A methionine in a loop, flanked by a serine and a proline, is the landmark of this site on a PPPDE domain-containing protein from Herpotrichiellaceae. Its flexible, nonpolar side chain shares the site with strands bearing aromatic and charged residues, and with an isoleucine on another loop. The binder is a nanobody, numbered sequentially along its chain rather than by an antibody convention. All structures and changes in binding described here are computed predictions, with no laboratory measurement behind them.

Target sequence: MATYNVYIAEYISMPIFHNLLYIEFEPGKGRMYHVTGGHNVGWQYETREKDKIDDSIQFYGKHPKGTIAGADLQKVDQICRTVPMPRNQVLYGVPRNKDCRHWVLDALAKMEQQGVFKPSK

Starting nanobody: QVQLQESGGGLVQPGGSLRLSCAASGFSISNYDMYWVRQAPEKGLEWVSVIDDSGSYAYYADSVKGRFTVSRDNAKNTLYLQMNSLKPEDAAQYYCAKGSNRGYGIDDDVRGQGTQVTVSS

Predicted structure:
């Protein structure tokens, strides 16, 4: 049975580097799951197929996080669509600002909770 | 139509300086993050620098930090790269690129035709 490496990929962007969930099927080839837009225009979920990640001018790096079984791959998109969009809010006077980085961590946590994602170490 | 025209490349000795310009037409750079990337012969694209739409934040590849400075003049619709302390490994075709206005968009950048930087040993 195939297993795939799961990464947080970083893409160069402003004001912070963008984080994406990246599942690699072969070296440099895989699928990205992320949110775009931002608080001003509204966050949107999207996926992208990558043929060669190193050919992207924005690609900065990837950080291994664990694995997924190939049999569970089609569940990833379904789970990601259930992850709430990042929100800026103030609760009892304390800012709780989230962005694309938190969305990726929340997606990984939800995939782990559902037994789809196997964290390393 | 969206166009980017790089200029200012040339032959320089190690330790020398060059200033690259990127003139944009068909759009206003004031709405976009702007990038410098480079490509040496038989190598992939290498990110050099990014600067946000207002010019308040800039990031650099580790290989050029402290030697290169990106800047923009939104009124002149022009991006610049000041390159100091040039090394033979900096020799490449240099491209400017327009980022996405979607916020954290990927793979929708546009780049110019480039300008050649040659560093003679």
């Amino acid at each position: 049975m195939a297993t795939y490496n799961v990464y947080i990929a970083e893409y160069i962007s402003m004001p912070i580097f963008h984080n994406l969930l990246y599942i690699e099927f072969e070296p440099g080839k895989g699928r990205m799951y992320h949110v775009t837009g931002g608080h001003n225009v509204g966050w949107q979920y999207e996926t992208r197929e990558k043929d060669k990640i190193d050919d992207s001018i924005q690609f900065y790096g990837k950080h291994p996080k664990g694995t997924i079984a190939g049999a569970d791959l089609q569940k990833v998109d379904q789970i990601c669509r259930t992850v709430p969009m990042p929100r800026n809010q103030v609760l009892y006077g304390v800012p709780r600002n989230k962005d694309c980085r938190h969305w990726v961590l929340d997606a990984l946590a939800k995939m782990e909770q559902q037994g789809v994602f196997k964290p390393s170490k | 139509q969206v166009q980017l025209q790089e200029s200012g490349g040339g032959l320089v000795q190690p330790g020398g300086s060059l200033r690259l310009s990127c003139a944009a037409s068909g759009f206003s750079i004031s709405n976009y993050d702007m990038y410098w990337v480079r490509q040496a012969p038989e190598k992939g694209l290498e990110w050099v620098s990014v600067i946000d739409d207002s010019g308040s934040y800039a990031y650099y590849a580790d290989s050029v930090k402290g030697r290169f400075t990106v800047s923009r003049d939104n009124a002149k619709n022009t991006l610049y790269l000041q390159m100091n302390s040039l090394k033979p490994e900096d020799a490449a075709q240099y491209y400017c690129a327009k980022g996405s206005n979607r916020g954290y968009g990927i793979d929708d950048d546009v780049r110019g035709q480039g300008t050649q930087v040659t560093v003679s040993s």

In the starting model, binder residues Asp33, Val50, Asp52 and Tyr59 gather around that methionine, target Met14. From CDR3, Tyr104 lies against target His18 and Trp43, and Ile106 against target Tyr11 and His34. The binder's framework covers target Ile57. Each mutant is built on, and compared with, the incumbent, meaning the best design so far.

The replacement Y57S, in CDR2, is predicted to strengthen binding. The binder's tyrosine only grazes target Met14, and the serine does the same, so the contacts do not explain the gain. The ring appears dispensable, and the mutant becomes the incumbent.

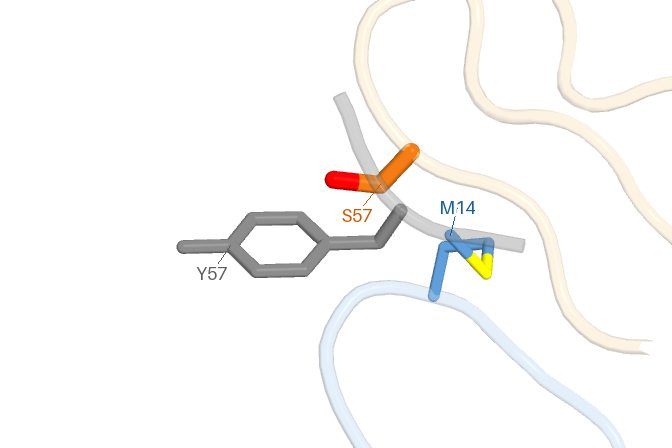
Y57S beside target Met14, with the old side chain in gray, the new one in orange and the target in blue. Dashes in these pictures mark polar contacts in a single prediction; the text follows the consensus of the predictions, so the two can differ.

With I106Y, in CDR3, predicted affinity decreases. Isoleucine fits against target Tyr11, Leu20, His34 and Arg48, and its backbone hydrogen-bonds to that arginine. Tyrosine leaves this patch for target Thr36, while binder Arg102 loses its salt bridge to target Glu46. The ring is probably too large for the space, and Ile106 stays.

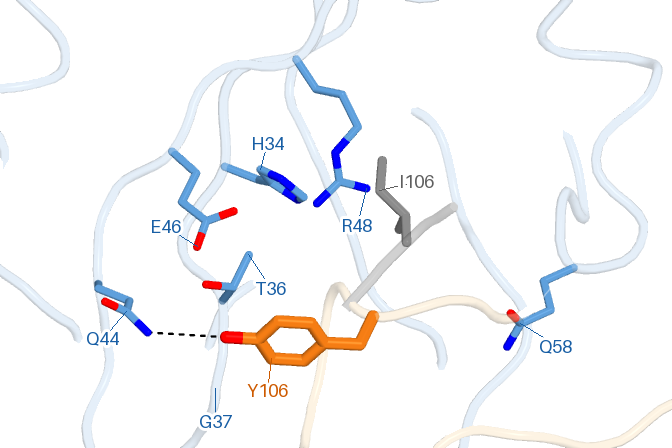
I106Y among target residues including His34, Thr36, Glu46 and Arg48.

V50R, in CDR2, has a strongly negative predicted effect. Valine rests on the nonpolar target residues Ile12 and Met14. Arginine still touches Met14 and adds a hydrogen bond to its backbone, but gives up Ile12, to which binder Tyr35 also loses a hydrogen bond. The new polar contact seems poor compensation for putting a long, charged side chain in a greasy spot. The incumbent stands.

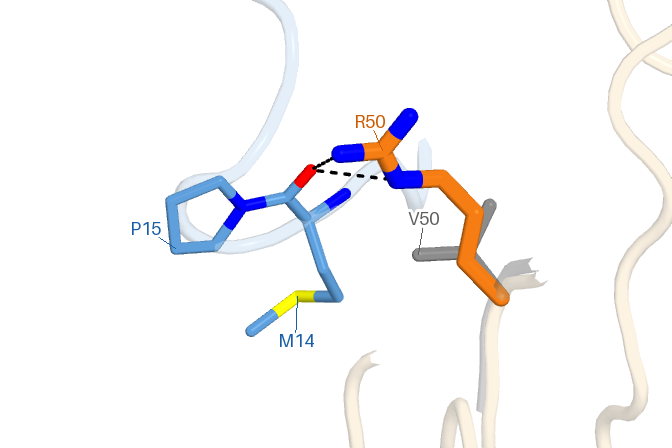
V50R near target Met14 and Pro15, with the old binder superimposed on the new pose.

For I106W, predicted binding is greatly reduced. Tryptophan lies against target Arg48 but loses isoleucine's backbone hydrogen bond to it, along with the contacts to target Tyr11, Leu20 and His34. The nanobody also shifts on the target, which suggests that the bulky indole cannot be housed in the original arrangement. The mutant is set aside.

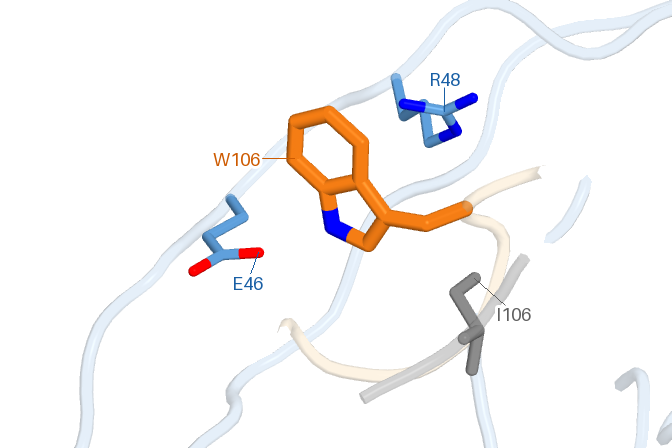
I106W near target Glu46 and Arg48, with the old binder superimposed on the new pose.

Y104I, in CDR3, is predicted to weaken binding sharply. Tyrosine spans target Ser13, Ile16, His18, Trp43 and Cys100, with a hydrogen bond from its backbone to His18. Isoleucine settles on target Pro15, Ile16 and His18 and pairs its backbone with target Gly37, but no longer reaches Trp43 or Cys100. Hydrophobicity alone apparently cannot stand in for the long, flat ring, and Tyr104 is kept.

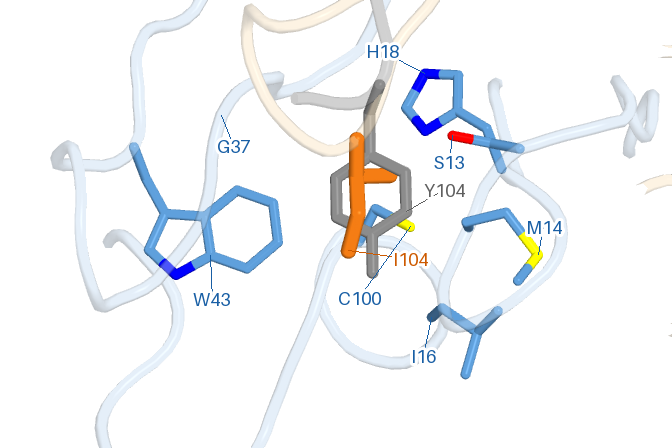
Y104I with target residues including Ile16, His18, Trp43 and Cys100.

Predicted affinity decreases with V50M. Methionine preserves valine's contacts with target Ile12 and Met14 and adds target Ser13, but its neighbors lose ground. Binder Asp52 parts from Met14, and binder Tyr59 from target Phe17 and the backbone of Pro15. A longer side chain may gain contacts of its own while crowding those around it. Valine remains.

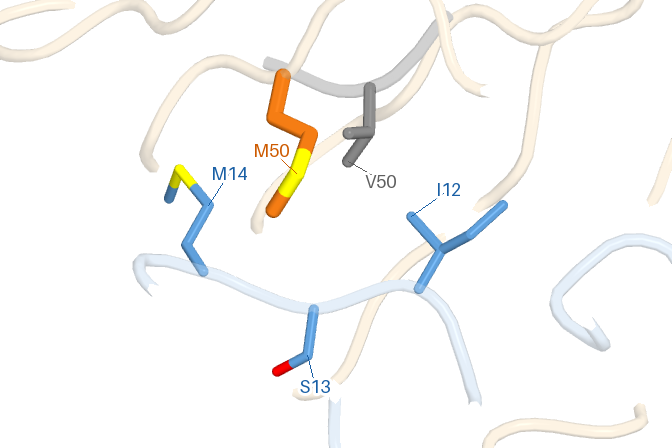
V50M against target Ile12, Ser13 and Met14.

The CDR2 replacement D52V is predicted to diminish binding greatly. Aspartate and valine both touch target Met14, so a nonpolar residue might seem the natural choice. Binder Tyr59, however, loses its hold on target Pro15 and Phe17, and binder Tyr35 its packing against target Gln58. These changes explain little of so large a drop; perhaps the aspartate helps shape its own loop. Asp52 is retained.

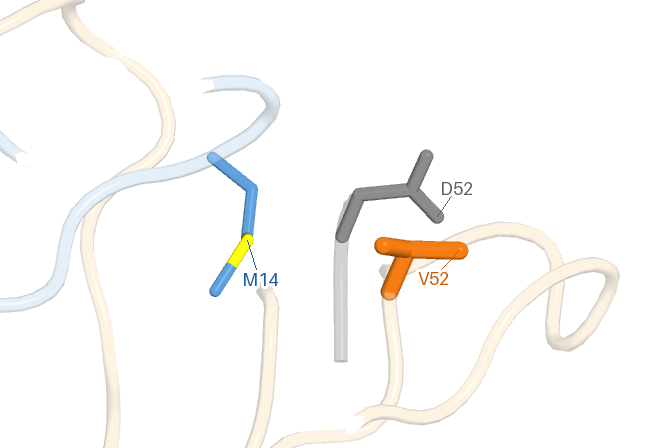
D52V next to target Met14.

The predicted effect of I106L is negative. Leucine meets the same target residues as isoleucine, but the backbone hydrogen bond to target Arg48 disappears, as does the salt bridge from binder Asp107 to target Lys50. Because the two side chains are isomers, shape is the likely cause: isoleucine branches at the beta carbon, next to the backbone, and leucine farther out. The incumbent is unchanged.

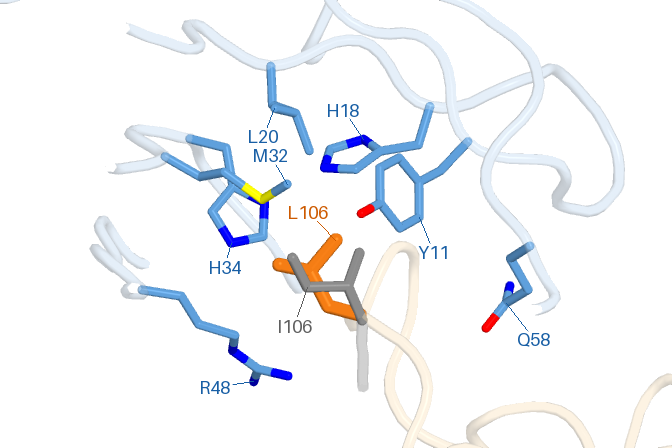
I106L among target residues including Tyr11, Leu20, His34 and Arg48.

With Y104W, predicted affinity decreases steeply. Tryptophan keeps target His18, Trp43 and Cys100 and extends to target Asp99, but abandons Ser13 and Ile16 in the target's methionine loop. The salt bridge between binder Asp107 and target Lys50 is lost too. A larger aromatic group seems unable to bridge the site as tyrosine does, and the replacement is dropped.

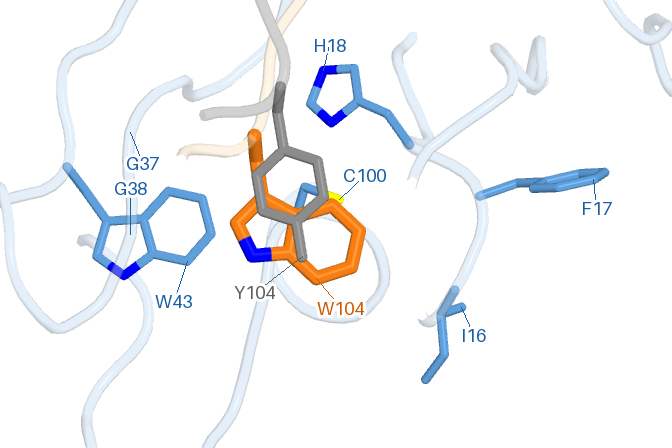
Y104W with target residues including Ile16, His18, Gly37, Trp43 and Cys100.

R102W, in CDR3, is predicted to weaken binding severely. Arginine makes a salt bridge with target Glu46 and a backbone hydrogen bond with target Gly37, although it sits near the like charge of target Arg48. The mutant cannot be placed reliably on the target, so its contacts are unknown. Either the lost charge or the added bulk could be responsible. Arg102 stays.

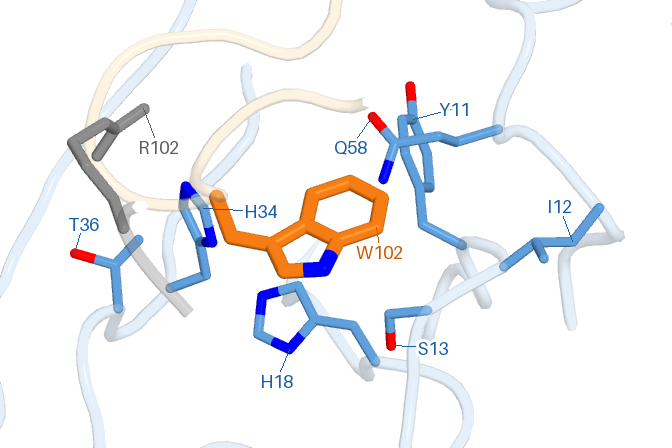
R102W superimposed on the earlier design's pose, with target residues including Tyr11, His18, His34 and Thr36.

Predicted binding is much reduced by Y104R. Arginine touches only target Thr36, vacating the surface that tyrosine covers around target His18, Trp43 and Cys100. Binder Asp107 gains a salt bridge to target Arg48, while binder Arg102 loses its own to target Glu46. A flexible cation is presumably a poor match for this largely uncharged surface, and the incumbent holds.

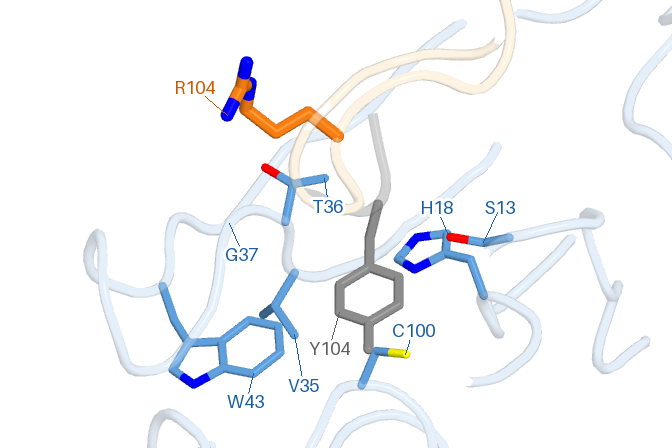
Y104R among target residues including His18, Thr36, Trp43 and Cys100.

D33Y, in CDR1, is predicted to diminish binding. Like aspartate, tyrosine leans on target Met14, but binder Val50 now loses target Ile12, and binder Tyr59 loses target Pro15 and Phe17. The ring may take up too much room in the cluster around the methionine. It is not carried forward.

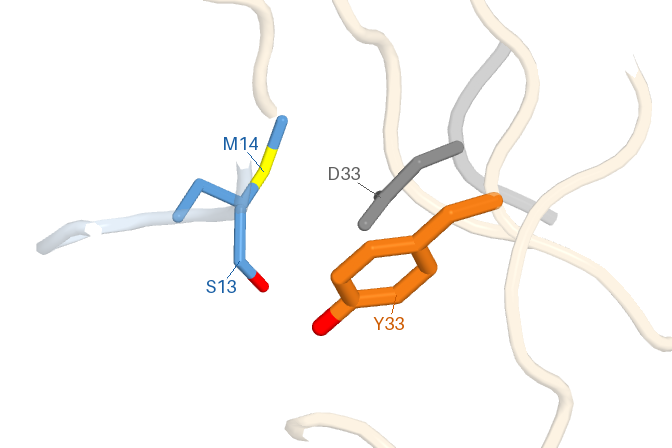
D33Y beside target Ser13 and Met14.

With I106V, predicted affinity increases. Valine gives up target Leu20 but preserves the packing against target Tyr11, His34 and Arg48, and the backbone hydrogen bond to Arg48. The backbones of binder Tyr104 and Asp107 gain hydrogen bonds to target Gly37 and Gln58, respectively, although binder Tyr35 and Tyr59 lose theirs to the methionine loop. Taken with the tyrosine, tryptophan and leucine mutants, this suggests that a small, beta-branched residue lets CDR3 seat more closely. The new incumbent carries Y57S and I106V.

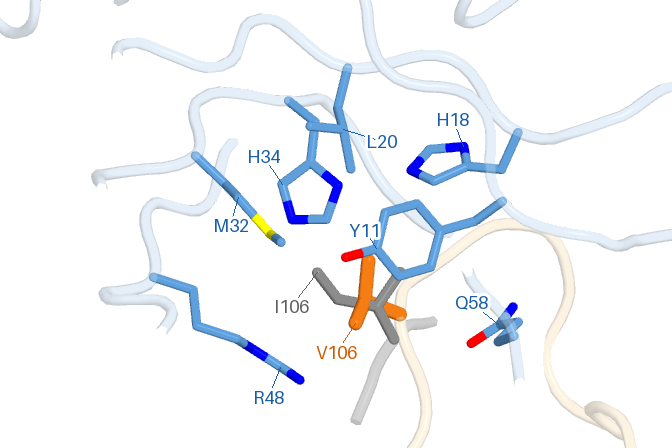
I106V among target residues including Tyr11, Leu20, His34 and Arg48.

V50M, made again on this incumbent, has a strongly negative predicted effect. Here methionine touches only target Met14, forfeiting valine's contact with target Ile12, and binder Asp33 loses Met14. The details differ between backgrounds, but both results fit the idea that extra length disturbs this cluster. Val50 is kept.

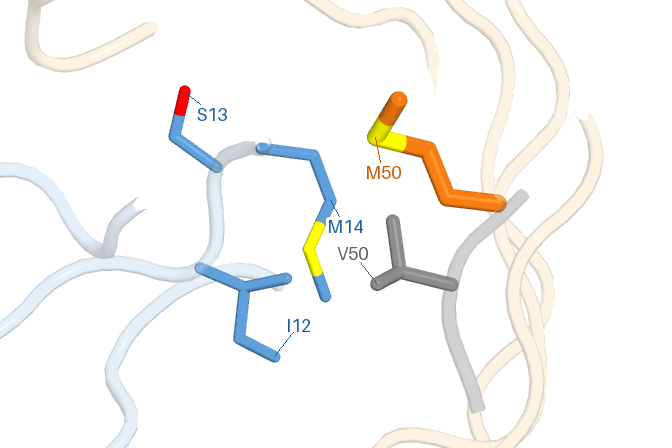
V50M in the Val106 background, with target Ile12, Ser13 and Met14.

For V50E, predicted affinity decreases markedly. Glutamate behaves much as arginine does, touching target Met14 and hydrogen-bonding to its backbone while losing target Ile12. Binder Tyr35 also comes away from Ile12. Since both charges and neutral methionine all fare worse, the position probably calls for something short as well as nonpolar. The mutant is discarded.

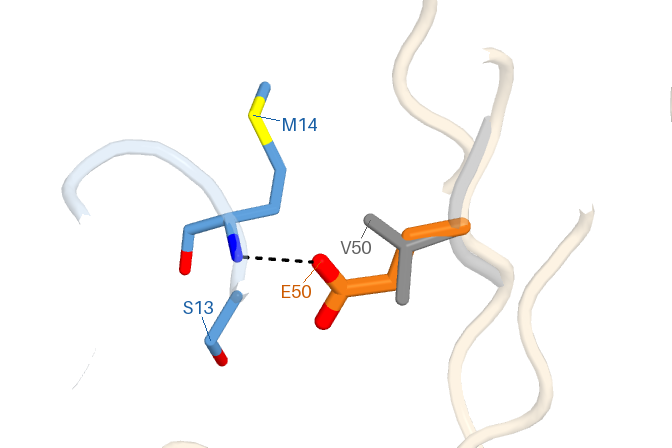
V50E near target Ser13 and Met14, with the old binder superimposed on the new pose.

Y104A is predicted to weaken binding greatly. Alanine retains the backbone hydrogen bond with target Gly37 and still touches target His18, Trp43 and Cys100, but falls short of target Ser13 and Ile16. With the backbone still anchored, the loss points to the tyrosine side chain itself, which stays in the incumbent.

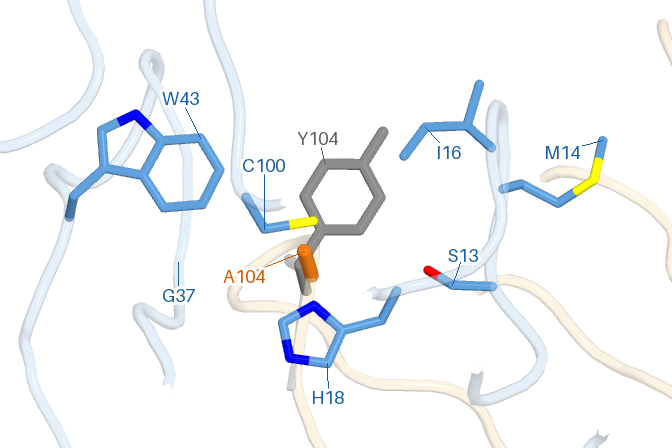
Y104A with target residues including Ser13, Ile16, His18, Gly37 and Trp43.

D33I is predicted to boost binding. Isoleucine keeps aspartate's contact with target Met14 and adds target Ser13, with no contacts changing elsewhere. A hydrocarbon side chain plausibly suits the methionine better than a carboxylate, which is costly to remove from water, provided it is compact enough to avoid the disruption seen with tyrosine. The replacement joins Y57S and I106V in the incumbent.

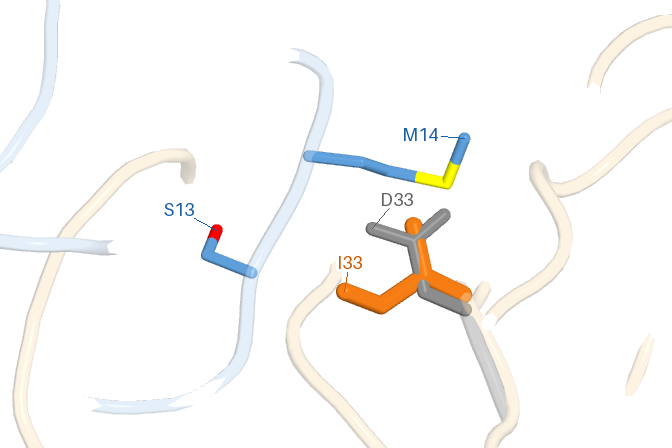
D33I beside target Ser13 and Met14.

With D109Y, in CDR3, predicted binding is reduced. Aspartate lies against target Ser56 and Ile57, hydrogen-bonding to the serine and to the isoleucine's backbone. Tyrosine keeps only the packing against Ile57, from which binder Tyr95 and Ala97 withdraw. A short hydrogen-bond acceptor seems to suit this target loop better than a large ring, and Asp109 remains.

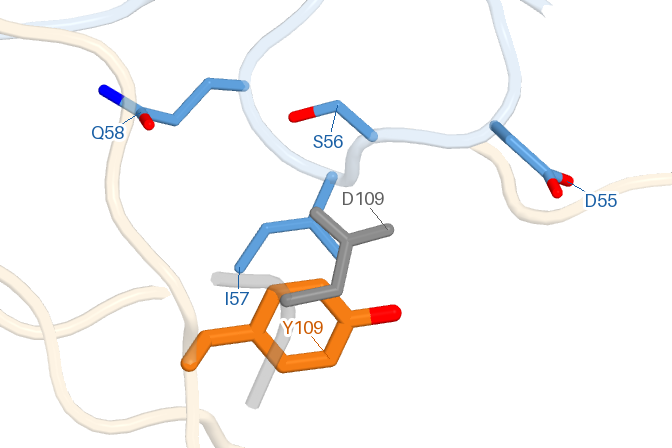
D109Y with target Asp55, Ser56, Ile57 and Gln58.

The best design overall combines D33I, Y57S and I106V. Its predicted binding is greatly improved over that of the starting nanobody, and its interface is modelled with confidence.

Final nanobody: QVQLQESGGGLVQPGGSLRLSCAASGFSISNYIMYWVRQAPEKGLEWVSVIDDSGSSAYYADSVKGRFTVSRDNAKNTLYLQMNSLKPEDAAQYYCAKGSNRGYGVDDDVRGQGTQVTVSS

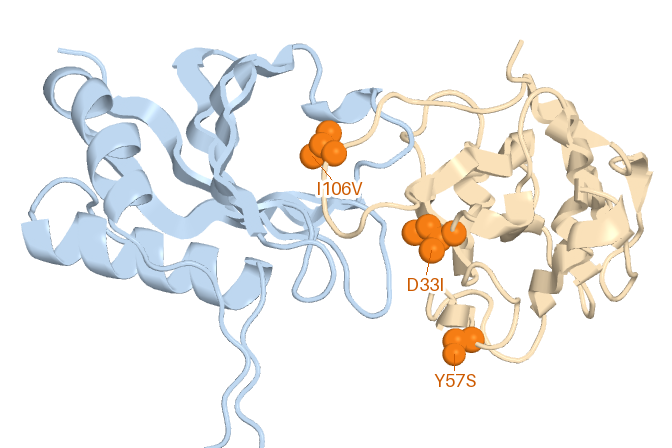
The final complex, with the target in pale blue, the binder in pale orange and the side chains from D33I, Y57S and I106V as orange spheres.

The predictions favor a binder that surrounds target Met14 with compact side chains: isoleucine at binder position 33, valine at 50, where it also reaches target Ile12, and aspartate rather than valine at 52. At the fringe, serine is preferred to tyrosine at binder position 57. In CDR3 they favor tyrosine at 104, stretching from the target's methionine loop to its Trp43 and Cys100, and a small, beta-branched residue at 106, against target Tyr11, His34 and Arg48. Binder Asp109 supplies hydrogen bonds to target Ser56 and Ile57, while framework residues such as Val37, Leu45 and Tyr95, which no mutant tests, cover that isoleucine.

The same predictions argue against long or charged side chains at binder position 50, against aromatic rings at 33, 106 and 109, and against tryptophan in place of Arg102. They also disfavor exchanging binder Tyr104 for a smaller, larger or charged residue. Across this site, modelled binding appears to depend more on a close fit that leaves neighboring contacts intact than on added bulk.